Side chains at a nanobody interface with a Cohaesibacter antitoxin domain protein

The target is an antitoxin Xre/MbcA/ParS-like toxin-binding domain-containing protein from Cohaesibacter, or possibly one domain of it: MQRDYPTMSTHFDSNNQIISARAFAKRLGITQTELALLTGVDRQSFYRQSGLRKLNEAVRPLMSILNLASEMTGSDQRAALWFKHQPIPGWAGKTAFDLVLERKSDRVLDYLKSVQSGVYS

The starting binder is a nanobody of 119 residues: QVQLVESGGGMVQPGGSLRLSCAASGFTFSSSHMSWVRRAPGKGPEWVSYIAKFLGLKLYADSVKGRFTISRDNAKNTLYLQMNSLKPEDTALYYCARVKDLTDDPDYWGQGTQVTVSS

Predicted complex (target, then binder):
């Protein structure tokens, strides 16, 4: 069977520290500039330990979103596609990416939790 | 136990449309990721489309983007594939497949339904 994406065994894990901003951005299918915008961490600082520390603090809401989305979409790669490209109902065509750029990651988490609670009921 | 039964195939001229259905039973359909796969004569299986169990994520092979639409009706335990603007190269046996969590690999397939597009 022809696959849409590689099979992966890893999740976006909140216990894992980002060691390379470049590698993390590539995994998410975004640029380092986009990662800087999403997190508010200056792109020029990604190669320094102080910048990586700030990045690791700033990505926690994003990692929570991606971890839940991985379970709900079936893989980390599908979660990344959903994050960047799938409109969220009720937000005028905006994606999770757009809402995190607007500092509304809490609204994305609320949406994911509402879908998840419907599964458990 | 698990059953996937495809229907809606047939013969159609280029440019025509067909709607495939897949009736699912023996498992919790609403909690499963689903896929369409096709096998053209003399070829191996080719992935066509995927629909996630949640979040409305739908994915398509480049060869069918813009022409095919996957959908599901969880109340009827049914998966659909709307196929528009059909081409001779879409001729294949079309299978409904259930996809395991955190893989691209199906664990169950139906018998398939034949789609033939010819002038």
């Amino acid at each position: 069977m022809q696959r849409d994406y590689p099979t992966m065994s890893t999740h976006f894990d909140s216990n894992n520290q980002i060691i390379s901003a470049r590698a993390f951005a590539k995994r998410l299918g975004i640029t380092q500039t986009e990662l800087a915008l999403l997190t508010g961490v200056d792109r020029q600082s990604f190669y320094r330990q102080s910048g990586l520390r700030k990045l690791n603090e700033a990505v926690r809401p994003l990692m929570s979103i991606l971890n839940l989305a991985s379970e709900m979409t079936g893989s980390d790669q599908r979660a990344a596609l959903w994050f960047k490209h799938q409109p969220i109902p009720g937000w005028a065509g905006k994606t999770a990416f757009d809402l995190v750029l607007e500092r509304k990651s809490d609204r994305v988490l609320d949406y994911l939790k509402s879908v998840q609670s419907g599964v458990y009921s | 136990q698990v059953q996937l039964v495809e229907s809606g195939g047939g013969m159609v001229q280029p440019g025509g449309s067909l709607r495939l259905s897949c009736a699912a039973s023996g498992f919790t359909f609403s909690s499963s990721h689903m896929s369409w796969v096709r096998r053209a004569p003399g070829k191996g299986p080719e992935w066509v489309s995927y629909i996630a169990k949640f979040l409305g994520l739908k994915l398509y092979a480049d060869s069918v983007k813009g022409r095919f639409t996957i959908s599901r009706d969880n109340a009827k335990n049914t998966l659909y594939l709307q196929m528009n603007s059909l081409k001779p190269e879409d001729t294949a046996l079309y299978y409904c497949a259930r996809v395991k969590d955190l893989t691209d690999d199906p664990d169950y397939w139906g018998q398939g339904t034949q789609v033939t597009v010819s002038s």

The site is mostly helical. It takes in the target's stretch from Ala69 to Ser75, the nearby Arg78, Leu81 and Trp82, and a hydrophobic group made of Tyr111, Leu112 and Val115. The nanobody's second binding loop, CDR2, lies across this surface, while its third, CDR3, reaches the target's Gly74, Arg78 and N-terminal segment. Numbering runs sequentially along each chain and follows no antibody scheme.

Nothing here has been measured: all structures and outcomes are computed predictions. Each variant adds a mutation to the working design, meaning the best design so far, and is compared with it.

We begin by changing the binder's phenylalanine 54 to glycine. In CDR2, the phenylalanine ring rests on the target's Met72 and Val115. Following this mutation, the nanobody is predicted to bind far more weakly, and Phe54 stays. No reliable bound arrangement emerges. Glycine probably leaves the hydrophobic patch uncovered, and it may also loosen the loop.

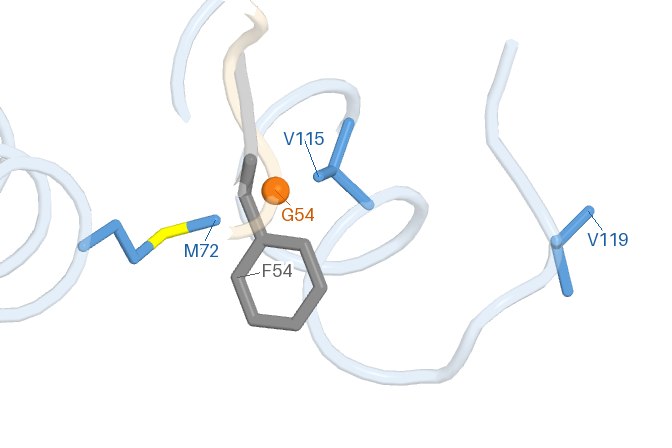
Phenylalanine 54 to glycine, with the old side chain in gray, the new residue in orange and the target's Met72, Val115 and Val119 in blue. In every panel, a dashed line is a polar contact in that particular model; a bond that most other predictions lack is treated as absent in the text.

In CDR3, the next variant changes aspartate 104 to proline. The aspartate lies against the target's Arg3 and forms a salt bridge with its Arg78. The resulting complex is expected to be far looser than that of the working design, so the mutation is dropped. The binder can no longer be placed with confidence. Proline removes the charge, but it also restricts the backbone and lacks an amide hydrogen, so the damage may come from a distorted loop.

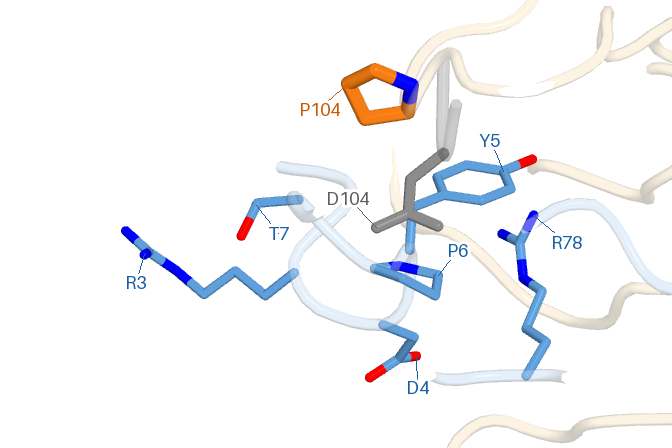
Aspartate 104 to proline, beside the target's Arg78 and its stretch from Arg3 to Thr7.

One position along, we change aspartate 105 to proline. In the starting binder, this aspartate pairs with the target's Arg3 in a salt bridge. With proline here, predicted binding weakens sharply, and the starting sequence remains the working design. The structure is too uncertain to yield new contacts. A plausible reading is that CDR3 needs a backbone shape here that the proline ring forbids.

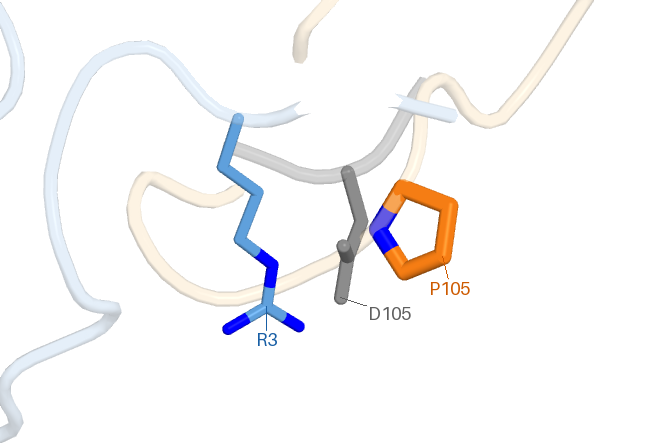
Aspartate 105 to proline near the target's Arg3, with the variant laid onto the earlier design's pose.

Now consider threonine 103 to histidine, also in CDR3. The threonine uses its backbone to hydrogen bond with the target's Arg78. Against the working design, the histidine variant wins on predicted affinity, and His103 is carried forward. It makes the same backbone hydrogen bond, so the contacts do not explain the gain. An effect on the loop's preferred shape is one possibility.

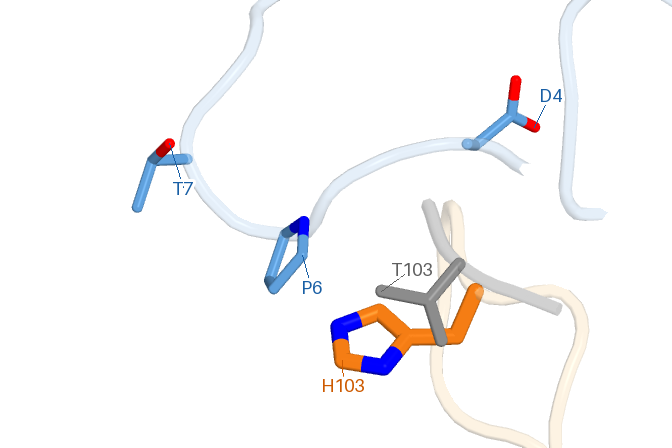
Threonine 103 to histidine, shown with the target's Asp4, Pro6 and Thr7.

The next mutation is aspartate 105 to tyrosine. In the working design, which now carries His103, Asp105 has no lasting contact with the target. With tyrosine introduced, the computed affinity holds about steady, and the aspartate is kept. The tyrosine finds no regular partner either. Elsewhere, the binder's Val37 picks up a contact with the target's Met1, and its Leu102 loses one with the target's Ser70. A side chain that is not engaged can apparently change size and charge at little cost.

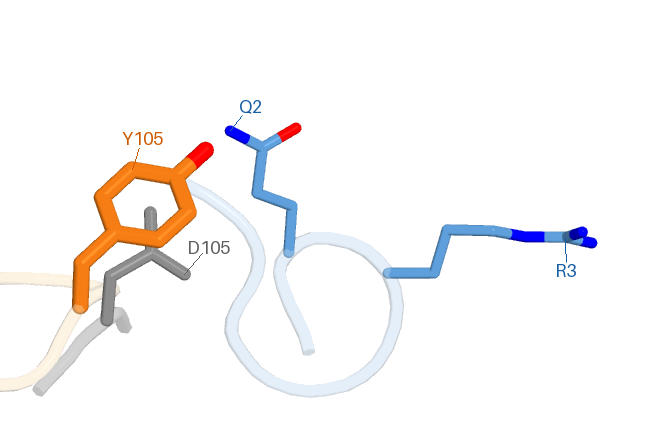
Aspartate 105 to tyrosine, next to the target's Gln2 and Arg3.

Back in CDR2, we change phenylalanine 54 to leucine. At this stage the phenylalanine touches the target's Met72 and Val115 and shares a backbone-to-backbone hydrogen bond with Met72. The predicted effect on binding is favorable, and Leu54 joins the working design. Leucine keeps all of these interactions, although the binder's Leu102 loses touch with the target's Ser70. No new contact accounts for the gain. Read alongside the glycine variant, the result suggests that this patch needs a hydrophobic side chain and accommodates a compact, branched one better than a ring.

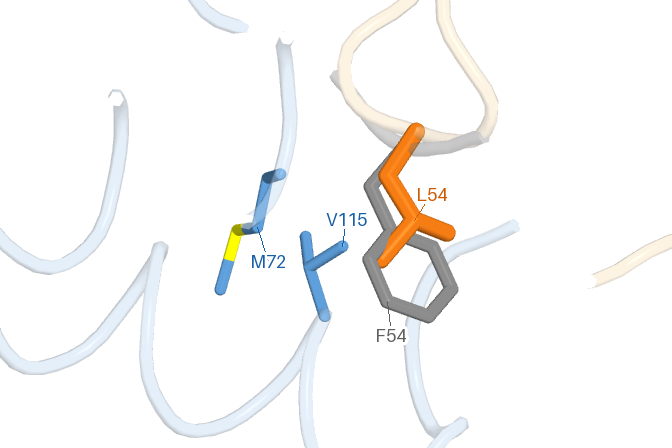
Phenylalanine 54 to leucine, with the target's Met72 and Val115.

At the end of CDR2 comes leucine 59 to asparagine. The leucine leans on the target's Arg78 and Leu81. Following the mutation, the modelled binder holds the target much more weakly, so Leu59 is retained. The asparagine forms a hydrogen bond to Arg78 but gives up the packing against both residues. The likely lesson is that a hydrogen bond which must compete with water is a poor trade for nonpolar contact. Arginine has a long hydrocarbon stem, and a leucine can be a good neighbor for it.

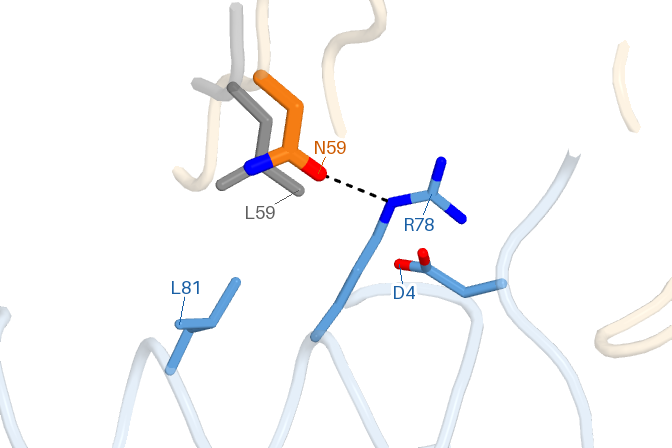
Leucine 59 to asparagine, among the target's Asp4, Arg78 and Leu81.

Next we change alanine 52 to tyrosine. The methyl group of this CDR2 alanine sits against the target's Thr73. The complex bearing tyrosine is predicted to be much looser, and the working design is unchanged. No trustworthy binding geometry is found. The two chains probably approach too closely here to admit an aromatic ring.

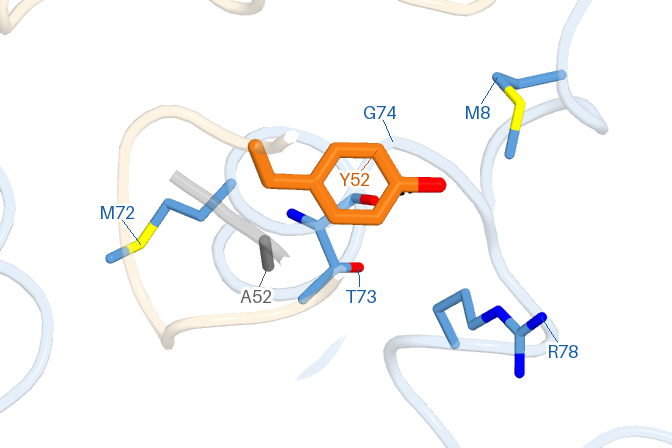
Alanine 52 to tyrosine, with the target's Met8, Met72, Thr73, Gly74 and Arg78.

Another CDR3 variant changes aspartate 105 to serine. The aspartate still has no stable partner on the target. With serine, predicted binding holds roughly steady, and Asp105 remains. The serine only grazes the target's Arg3 and Asp4. Since aspartate, tyrosine and serine perform alike, the proline result looks like a backbone effect, with the caveat that proline was tested before His103 was present.

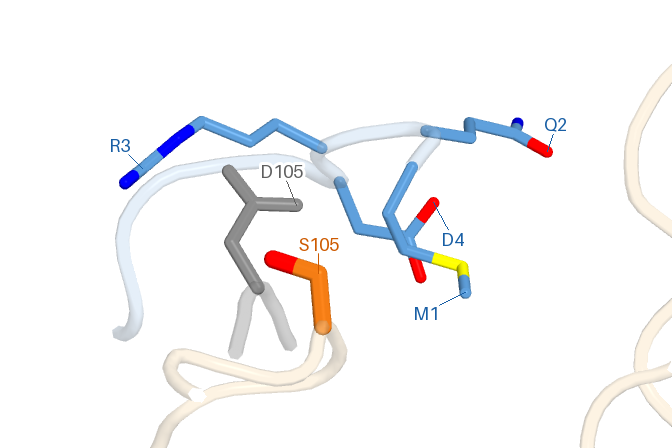
Aspartate 105 to serine, alongside the target's residues Met1 to Asp4.

At the start of CDR2, we change tyrosine 50 to asparagine. The tyrosine hydrogen bonds to the backbone of the target's Thr73 and lies against its Arg78. Compared with the working design, this variant loses heavily on predicted affinity and is set aside. Its position on the target is uncertain. Asparagine can form hydrogen bonds, but it is probably too short to reach the same partner, and it offers the arginine no ring.

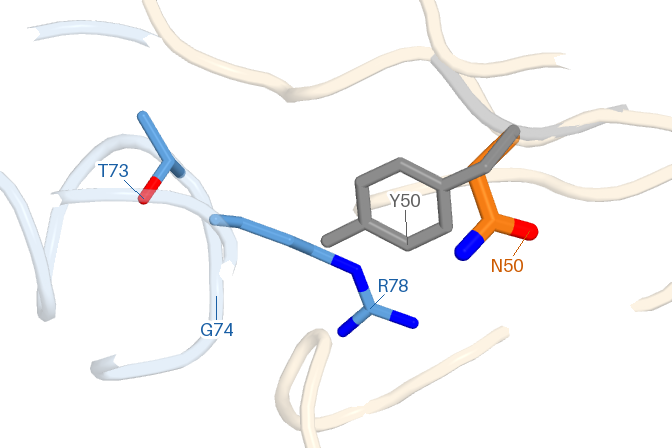
Tyrosine 50 to asparagine, laid onto the earlier design's pose, with the target's Thr73, Gly74 and Arg78.

Further along CDR2 is leucine 57 to phenylalanine. The leucine nestles among the target's Thr73, Arg78 and Trp82. With phenylalanine introduced, the computed affinity rises, and Phe57 joins Leu54 and His103 in the working design. The ring keeps those neighbors and also reaches the target's Leu81. Nearby, the binder's Leu55 gains a hydrogen bond from its backbone to the target's Gln86 and gives up its contact with Thr73. The larger nonpolar side chain seems to fill this hollow more completely.

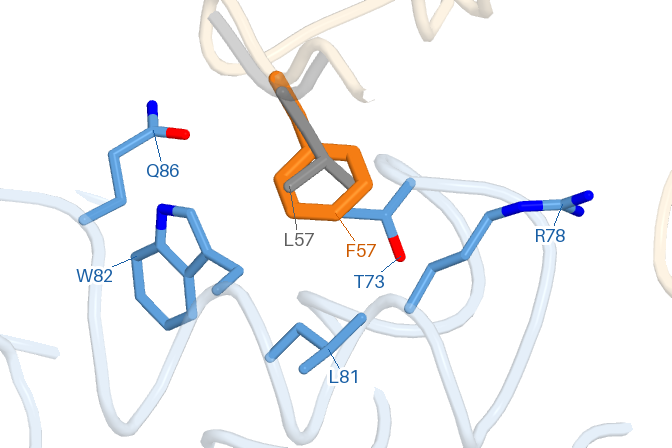
Leucine 57 to phenylalanine, with the target's Thr73, Arg78, Leu81, Trp82 and Gln86.

We return to CDR3 for aspartate 104 to glycine. The aspartate's contact is now its salt bridge with the target's Arg78. The mutation has essentially no predicted effect on binding, and Asp104 stays. Glycine hardly reaches Arg78, the binder shifts on the target, and the binder's Asp101 no longer sits close to the target's Glu71. Relief of the repulsion between these negative charges may offset the lost salt bridge, or the bridge may be worth little. Either way, proline at this position probably suffers from its rigidity more than from the missing charge.

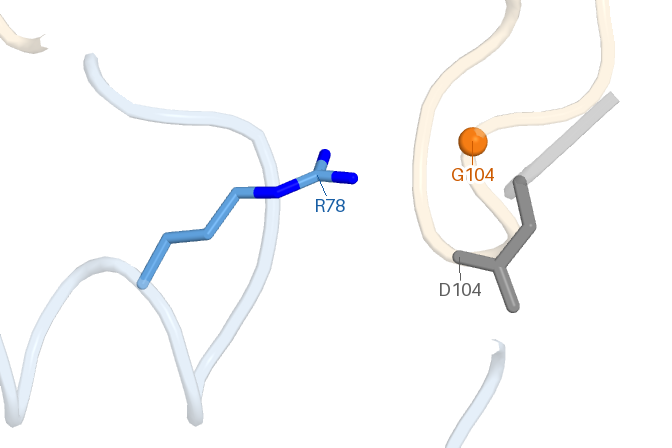
Aspartate 104 to glycine near the target's Arg78, with the old binder laid onto the new pose.

Now take phenylalanine 57 to tyrosine. The phenylalanine contacts the target's Thr73, Arg78, Leu81 and Trp82. Following this mutation, the nanobody is expected to bind far more weakly, so Phe57 is kept. There is no dependable complex to inspect, but the side chains differ only by a hydroxyl group. That group may lack room at the tip of the ring, or it may be buried without a hydrogen bond partner.

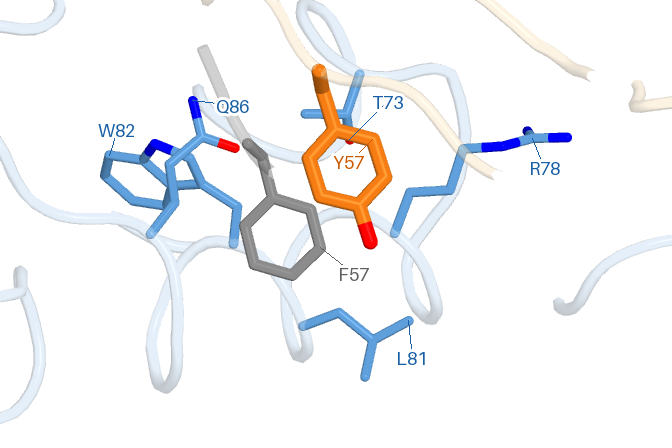
Phenylalanine 57 to tyrosine, with the target's Thr73, Arg78, Leu81, Trp82 and Gln86.

The next variant changes alanine 52 to leucine, at the CDR2 position that touches the target's Thr73. Its modelled complex is likely far looser than that of the working design, and Ala52 remains. The prediction does not settle on a clear placement. Both an aromatic and an aliphatic replacement fare badly here, which points to size as the common problem.

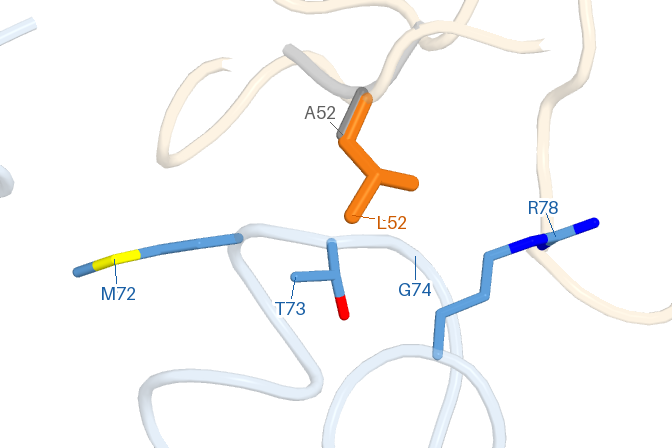
Alanine 52 to leucine, laid onto the earlier design's pose, with the target's Met72, Thr73, Gly74 and Arg78.

Consider tyrosine 50 to tryptophan. The tyrosine still links the backbone of the target's Thr73, through a hydrogen bond, with its Arg78, through packing. With tryptophan, predicted binding weakens greatly, and Tyr50 is retained. The new contacts cannot be read reliably. Tryptophan is bulkier and holds its hydrogen bond donor in a different place. Together with the asparagine result, this suggests that the site depends on tyrosine's particular combination of ring and hydroxyl.

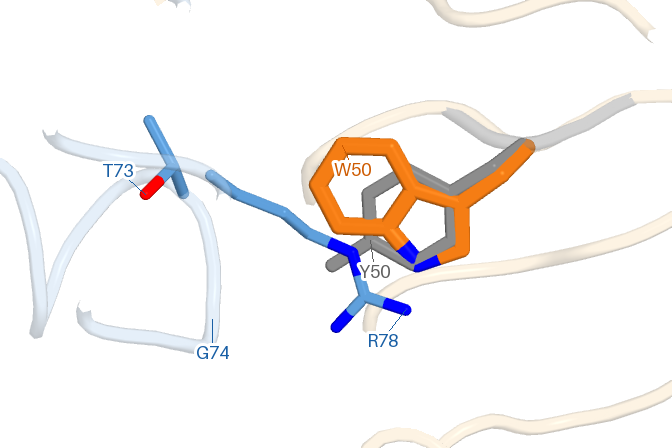
Tyrosine 50 to tryptophan, laid onto the earlier design's pose, with the target's Thr73, Gly74 and Arg78.

Also in CDR2, we change leucine 54 to tyrosine. The leucine covers the target's Met72 and Val115, and its backbone hydrogen bonds to that of Met72. Against the working design, the tyrosine variant loses by a wide margin on predicted affinity, so Leu54 stays. No convincing bound structure results. Phenylalanine already ranks below leucine here, and adding a polar hydroxyl to the ring probably suits the nonpolar patch even less.

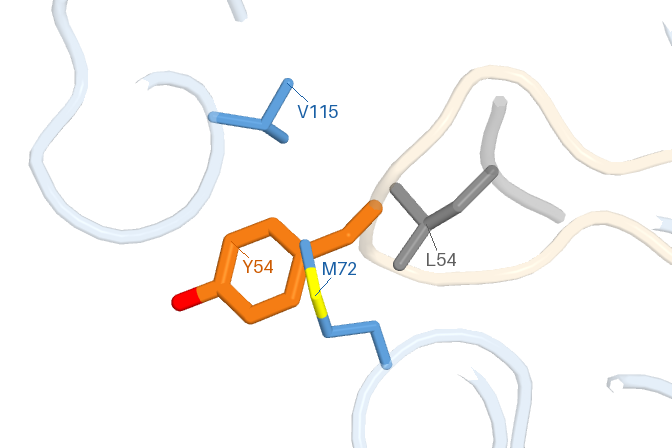
Leucine 54 to tyrosine, beside the target's Met72 and Val115.

The best design overall carries phenylalanine 54 to leucine, leucine 57 to phenylalanine and threonine 103 to histidine. It is predicted to bind far better than the starting nanobody, although confidence in its modelled interface is only moderate.

Its sequence is: QVQLVESGGGMVQPGGSLRLSCAASGFTFSSSHMSWVRRAPGKGPEWVSYIAKLLGFKLYADSVKGRFTISRDNAKNTLYLQMNSLKPEDTALYYCARVKDLHDDPDYWGQGTQVTVSS

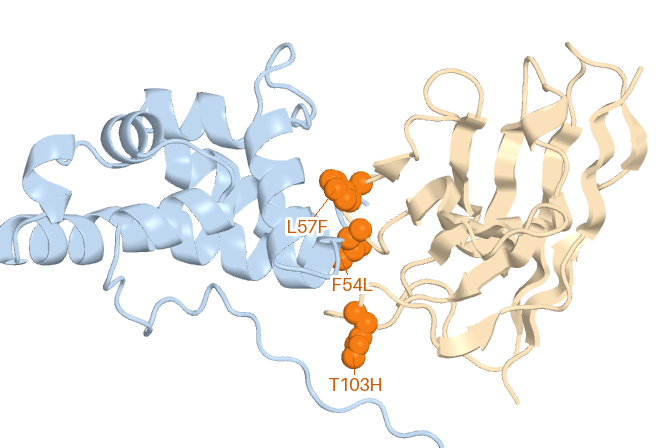
The whole final complex, with the target in pale blue, the binder in pale orange and the mutated side chains Leu54, Phe57 and His103 as orange spheres.

For this target, the predictions favor an interface carried by CDR2, with closely fitted and mostly nonpolar side chains. They favor tyrosine at binder position 50, bridging the target's Thr73 backbone and Arg78, and a small alanine at 52 against Thr73. Leucine is preferred at 54, over the target's Met72 and Val115, phenylalanine at 57, among its Thr73, Arg78, Leu81 and Trp82, and leucine at 59, against its Arg78 and Leu81. The binder's Leu55 spreads across the hydrophobic surface around the target's Trp82 and Tyr111, and its Lys53 forms a salt bridge with the target's Glu71, but neither is tested by mutation.

In CDR3, the predictions favor histidine over threonine at 103, for reasons the contacts leave open, and they do not require the negative charge at either 104 or 105. What they argue against is proline at those two positions, bulk at 52, glycine at 54, tyrosine at 54 or 57, asparagine or tryptophan at 50, and the exchange of nonpolar packing for a hydrogen bond at 59.